# Designing a minibinder for a Nitrospira HPt domain-containing protein

Target sequence: MSEYAAILDLPAALNRLDGDKELFLTLAGMFLERTVQDIVSIRAALDAHDLPRLAKEAHRLKGSAMEFCAAPMVEAAKQLEHSARSGVANDMSVLYGTMQQELDRLTTALEAIIHTGFPE

Starting binder, 72 residues: MRLRELLDEAERRVREAEEEVKASGPGAERYRKGFRRIRRKLEKGKRALDEGDEEPSIKAIRAADAFLVILF

Modelled complex:
Amino acid sequence: MSEYAAILDLPAALNRLDGDKELFLTLAGMFLERTVQDIVSIRAALDAHDLPRLAKEAHRLKGSAMEFCAAPMVEAAKQLEHSARSGVANDMSVLYGTMQQELDRLTTALEAIIHTGFPE
Amino acid sequence: MRLRELLDEAERRVREAEEEVKASGPGAERYRKGFRRIRRKLEKGKRALDEGDEEPSIKAIRAADAFLVILF
Repeated sequence: MSEYAAILDLPAALNRLDGDKELFLTLAGMFLERTVQDIVSIRAALDAHDLPRLAKEAHRLKGSAMEFCAAPMVEAAKQLEHSARSGVANDMSVLYGTMQQELDRLTTALEAIIHTGFPE
Repeated sequence: MRLRELLDEAERRVREAEEEVKASGPGAERYRKGFRRIRRKLEKGKRALDEGDEEPSIKAIRAADAFLVILF
């Protein structure tokens, strides 16, 4: 079992890419670059109470996390997206915090794979 | 939709995405490597499909989809 198994299903993510580790690393780098702006956009939407924008940005992040088979991140993004679409704001700051926490876990794992290599 | 049509569509989407990225400015070296790898997979899939082997085409379309999702 890889030390990343609680964060993403790395065998499944590689299988989606035909086992292409170099492509995986390229996609991981692209994701890491984009998430900097994604967080800024999501935070801005939350602060502005722009629920349609928040739902749209959460949906996009969910899609990216699905490609990495990162179920906890997918679930966190899904919950934020659902809350934004429903217009029920009761726990939205909590859901954002959870999403941010899972994103930090995922990005940390991807950074480690890029710099240290794939686990055996 | 036939697998060959899906493969042609994936090739078109990748080509269009590459032109959009080039138009966005310099510093796209990371993307160039990714586009090259995806194009090679799609070409391999096309050749395999011509010989009746569908699996490489399915895998190439899946990889192209993943790449485009993360790119945009």

The site on this HPt domain-containing protein is mostly helical. It combines hydrophobic residues (L17, L23, L27, M30, F31, F68) with acidic ones (D18, D20, E22, E33, E67) and the arginines R16, R34 and R60. The binder meets it mainly with helices 2 and 3.

All structures and outcomes here are computational predictions, with nothing measured in the laboratory. Each step makes replacements in the binder and is compared with the incumbent, the best design so far.

## Step 1

Problem: What does R to H at position 30, in helix 2, do?

Solution: Predicted binding is about the same, so R30 stays. Arginine lies across target T26, G29 and M30 and forms a salt bridge with E33, whereas histidine only rests against E33. The lost contacts seem dispensable.

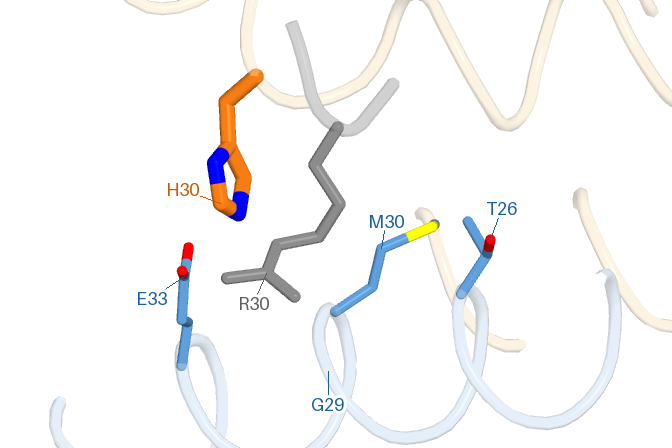
R to H at position 30 near target T26, G29, M30 and E33, with the old side chain gray, the new one orange and target residues blue. Each close-up shows one of several predicted models, with close polar atoms joined by dashes; the description keeps to bonds found in a majority of the models.

## Step 2

Problem: How does I to M at position 70, in helix 3, fare?

Solution: It scores level with the incumbent and is dropped. Both side chains pack against target L27, M30, F31 and F68. The longer methionine also reaches S64 and E67, but isoleucine apparently covers this hydrophobic patch well enough.

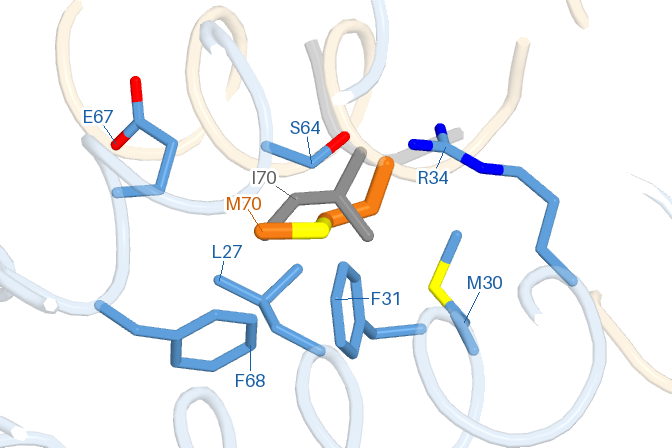
I to M at position 70, with target L27, M30, F31 and F68.

## Step 3

Problem: Helix 2 receives Y to M at position 31 and G to E at position 34. What follows?

Solution: The pair is expected to hurt and is discarded. Methionine keeps tyrosine's contact with target M30. Glutamate hydrogen-bonds to target T26, which glycine only grazes. These contacts do not explain the decline, and neither replacement can be singled out.

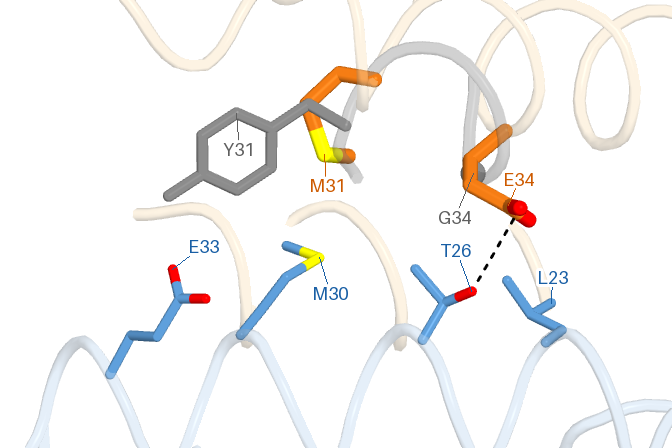
Y to M at position 31 and G to E at position 34, with target L23, T26, M30 and E33.

## Step 4

Problem: What is the effect of R to D at position 37, in helix 2?

Solution: It is expected to reduce affinity, so R37 remains. Aspartate trades a salt bridge with target D20 and packing against E22 and L23 for a hydrogen bond to T26. Its negative charge probably sits poorly near D20 and E22.

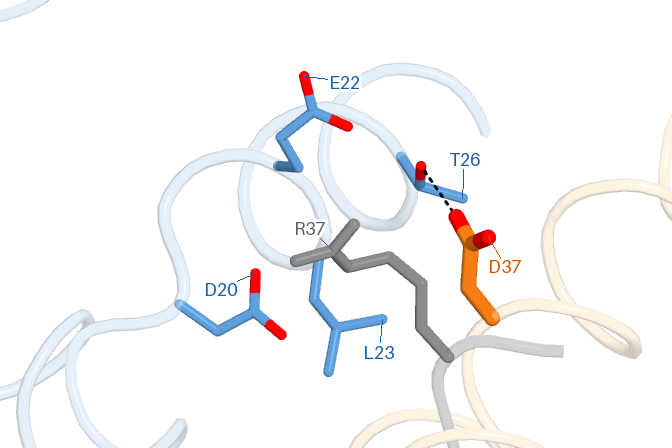
R to D at position 37, with target D20, E22, L23 and T26.

## Step 5

Problem: How does K to L at position 41, in helix 2, compare?

Solution: It scores below the incumbent, which stands. Lysine forms salt bridges with target D18 and D20, while leucine merely brushes L23. This acidic loop seems to favor a charged partner.

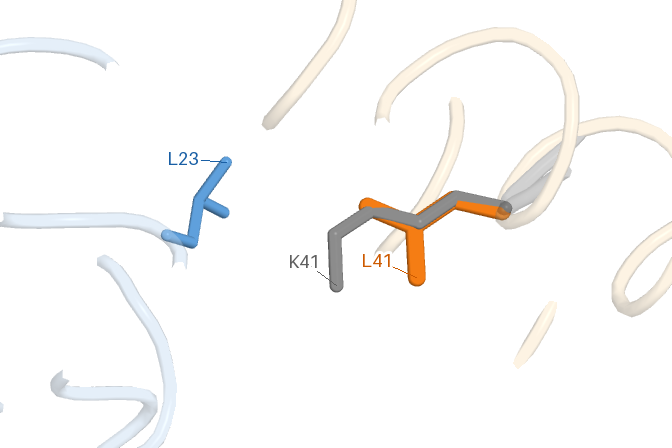
K to L at position 41 near target L23, with the old binder overlaid on the new pose.

## Step 6

Problem: Helix 3 takes A to Y at position 63 and A to K at position 66. What results?

Solution: Together they are expected to hurt, and neither is kept. Tyrosine extends alanine's contact with target L17 to L23 and hydrogen-bonds to D18. Lysine turns packing against target E67 into a salt bridge but approaches the positive R16. Binder K41 also loses its bridge to D18. The cost cannot be assigned to one replacement.

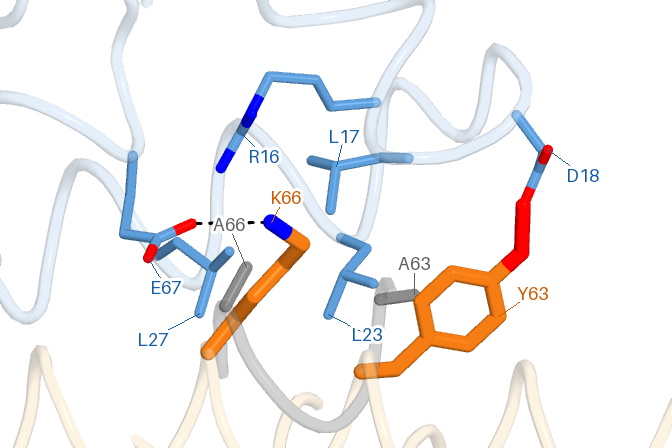
A to Y at position 63 and A to K at position 66, with target R16, L17, D18, L23 and E67.

## Step 7

Problem: What about A to H at position 63?

Solution: This is expected to enhance affinity and becomes the incumbent. Where alanine only touches target L17, histidine packs against L17 and L23 and hydrogen-bonds to D18 and the L17 backbone. Binder R62 gains a salt bridge with D18 as K41 loses its own. The compact polar ring plausibly suits this boundary between leucines and an acidic loop.

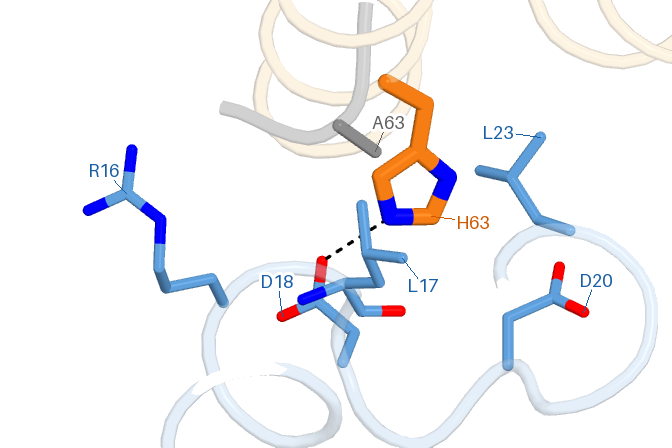
A to H at position 63, with target L17, D18, D20 and L23.

## Step 8

Problem: How does H to Y at position 63 fare with F to E at position 72, the binder's last residue?

Solution: The pair scores far below the incumbent and is rejected. Tyrosine packs against target L17, D18 and L23 but lacks both of histidine's hydrogen bonds. Position 72 shifts its backbone hydrogen bond from target R60 to R34. The missing bonds at 63 may matter, though glutamate could share the blame.

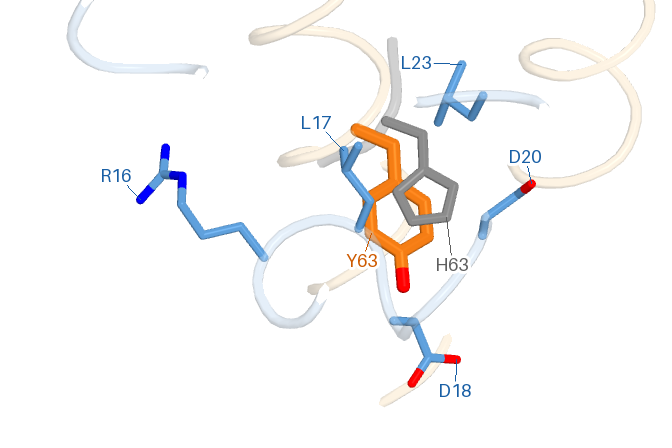
H to Y at position 63, with target L17, D18, D20 and L23.

## Step 9

Problem: What does K to F at position 41 do?

Solution: A large drop in affinity is predicted, so K41 stays. Its remaining salt bridge, with target D20, disappears, and phenylalanine hardly reaches D20 or L23. As with leucine, a hydrophobic side chain appears unable to substitute for the charge.

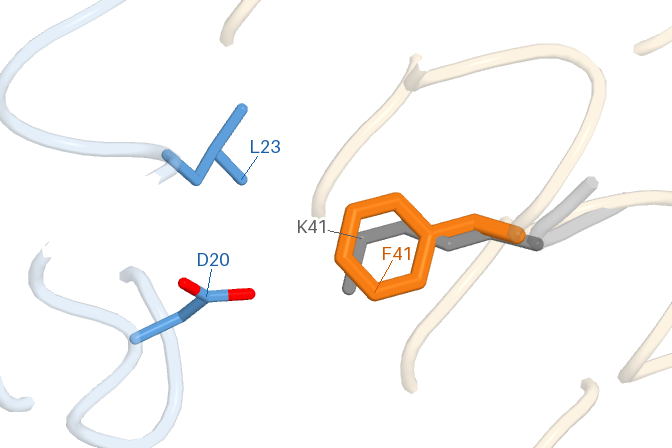
K to F at position 41, with target D20 and L23.

## Step 10

Problem: What comes of A to T at loop position 28 together with F to N at position 72?

Solution: The pair is expected to help, and both are carried forward. Alanine has no stable target contact, whereas threonine touches E33 and hydrogen-bonds to it. Asparagine keeps phenylalanine's backbone hydrogen bond to target R60. The new bond is a possible reason, but neither replacement is tested alone.

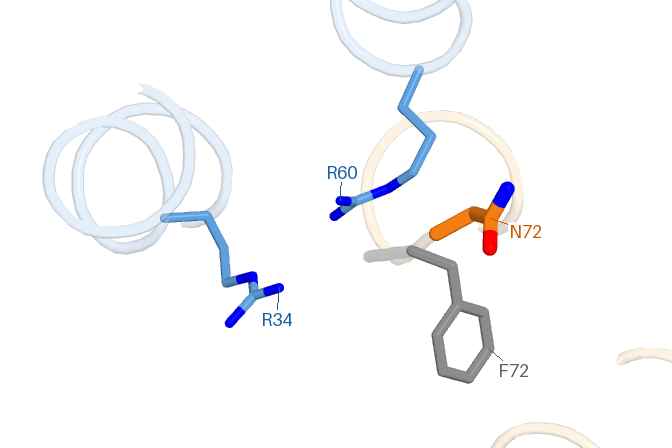
F to N at position 72, with target R34 and R60.

## Step 11

Problem: How does Y to Q at position 31 compare?

Solution: It scores above the incumbent and takes its place. Tyrosine packs against target M30, while glutamine only skims M30 and E33. The contacts offer no clear reason for the gain.

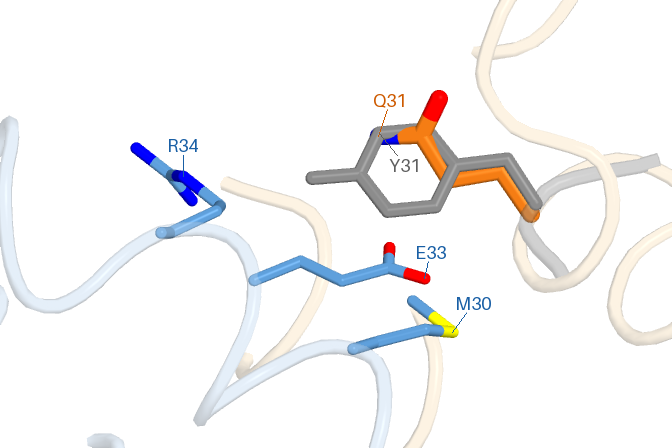
Y to Q at position 31, with target M30, E33 and R34.

## Step 12

Problem: What follows from A to R at position 66?

Solution: Little change in affinity is expected, and A66 is retained. Alanine now has only faint contacts. Arginine packs against target R16 and L17 and forms a salt bridge with E67, but repulsion from R16 may cancel the benefit.

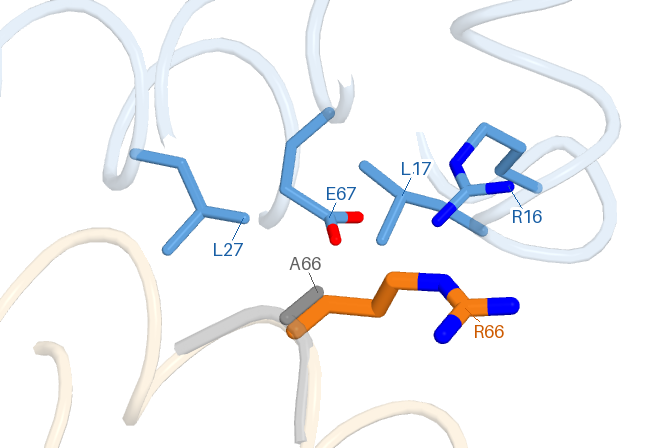
A to R at position 66, with target R16, L17, L27 and E67.

## Step 13

Problem: What is the effect of R to I at position 30?

Solution: The two designs score alike, so the incumbent holds. Isoleucine preserves the packing against target T26, G29, M30 and E33 without the salt bridge. As with histidine, that bridge seems to add little.

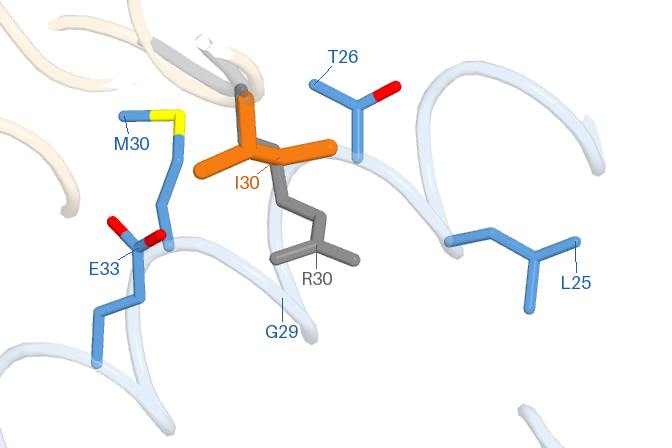
R to I at position 30, with target T26, G29, M30 and E33.

## Step 14

Problem: How does K to H at position 59, in helix 3, fare?

Solution: It is expected to make little difference and is not adopted. Both residues touch target D18, and histidine adds a hydrogen bond. That may be redundant, since binder R62 and H63 already engage D18.

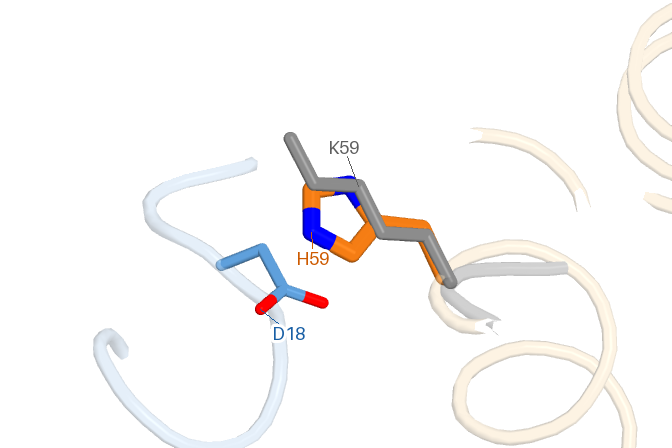
K to H at position 59, with target D18.

## Step 15

Problem: What does K to A at position 33, in helix 2, do?

Solution: Predicted affinity holds steady, and K33 stays. Alanine gives up the salt bridge with target E22 and makes no lasting contact, suggesting that this bridge contributes little.

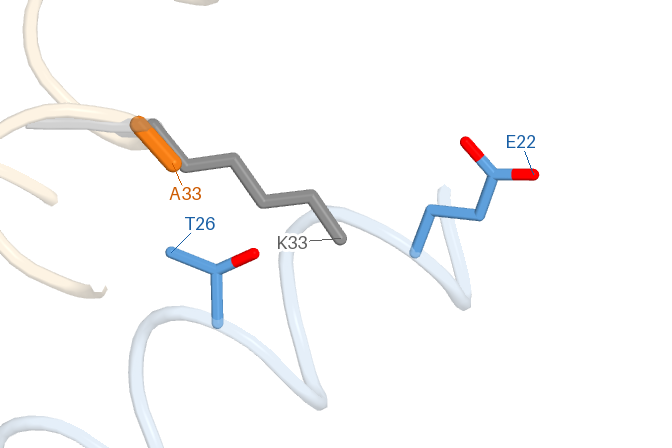
K to A at position 33, with target E22 and T26.

## Step 16

Problem: What happens with R to Q at position 37 plus I to V at position 70?

Solution: The pair scores on a par with the incumbent and is set aside. Glutamine loses the salt bridge with target D20 but hydrogen-bonds to T26. Valine keeps the hydrophobic contacts while losing target S64 and a backbone bond to R34. Aspartate's poorer result at 37 may therefore reflect its negative charge, although glutamine is not tested alone.

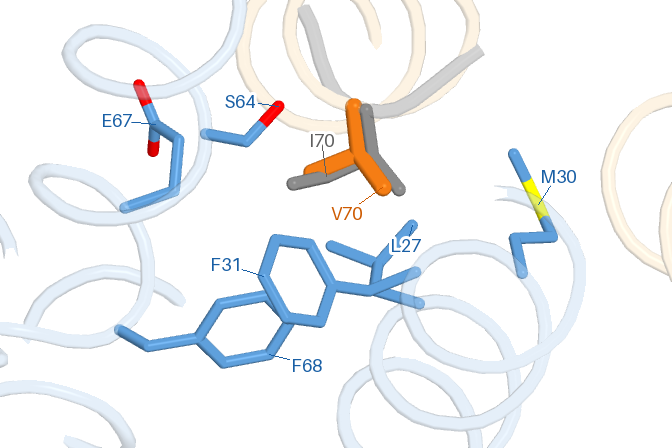
I to V at position 70, with target L27, M30, F31 and F68.

## What this target wants

The best design comes from step 11 and carries T28, Q31, H63 and N72. It scores far above the start, with a confidently predicted interface.

Final binder: MRLRELLDEAERRVREAEEEVKASGPGTERQRKGFRRIRRKLEKGKRALDEGDEEPSIKAIRHADAFLVILN

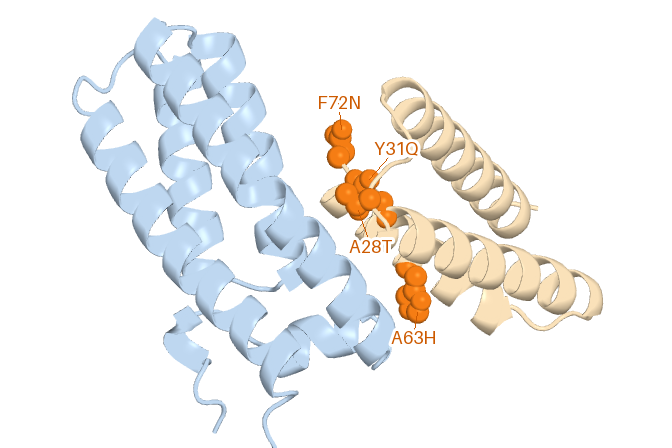
The final complex, with the target pale blue, the binder pale orange and side chains that differ from the start as orange spheres.

The predictions favor hydrophobic residues at binder positions 67, 70 and 71 over the patch around target L27 and M30, with some latitude in size at 70. At the target's acidic loop, they favor lysine at 41 facing D20 and histidine at 63 bonding to D18 and the L17 backbone, with R62 alongside.

They also prefer glutamine to tyrosine at 31, and support T28 and N72 as a pair. Positions 30, 33, 59 and 66 tolerate the single replacements tried.

The choices to avoid, on these predictions, are hydrophobic residues at 41 and a negative charge at 37. Tyrosine at 63 and glutamate at 34 or 72 are also suspect, though each appears only alongside another replacement.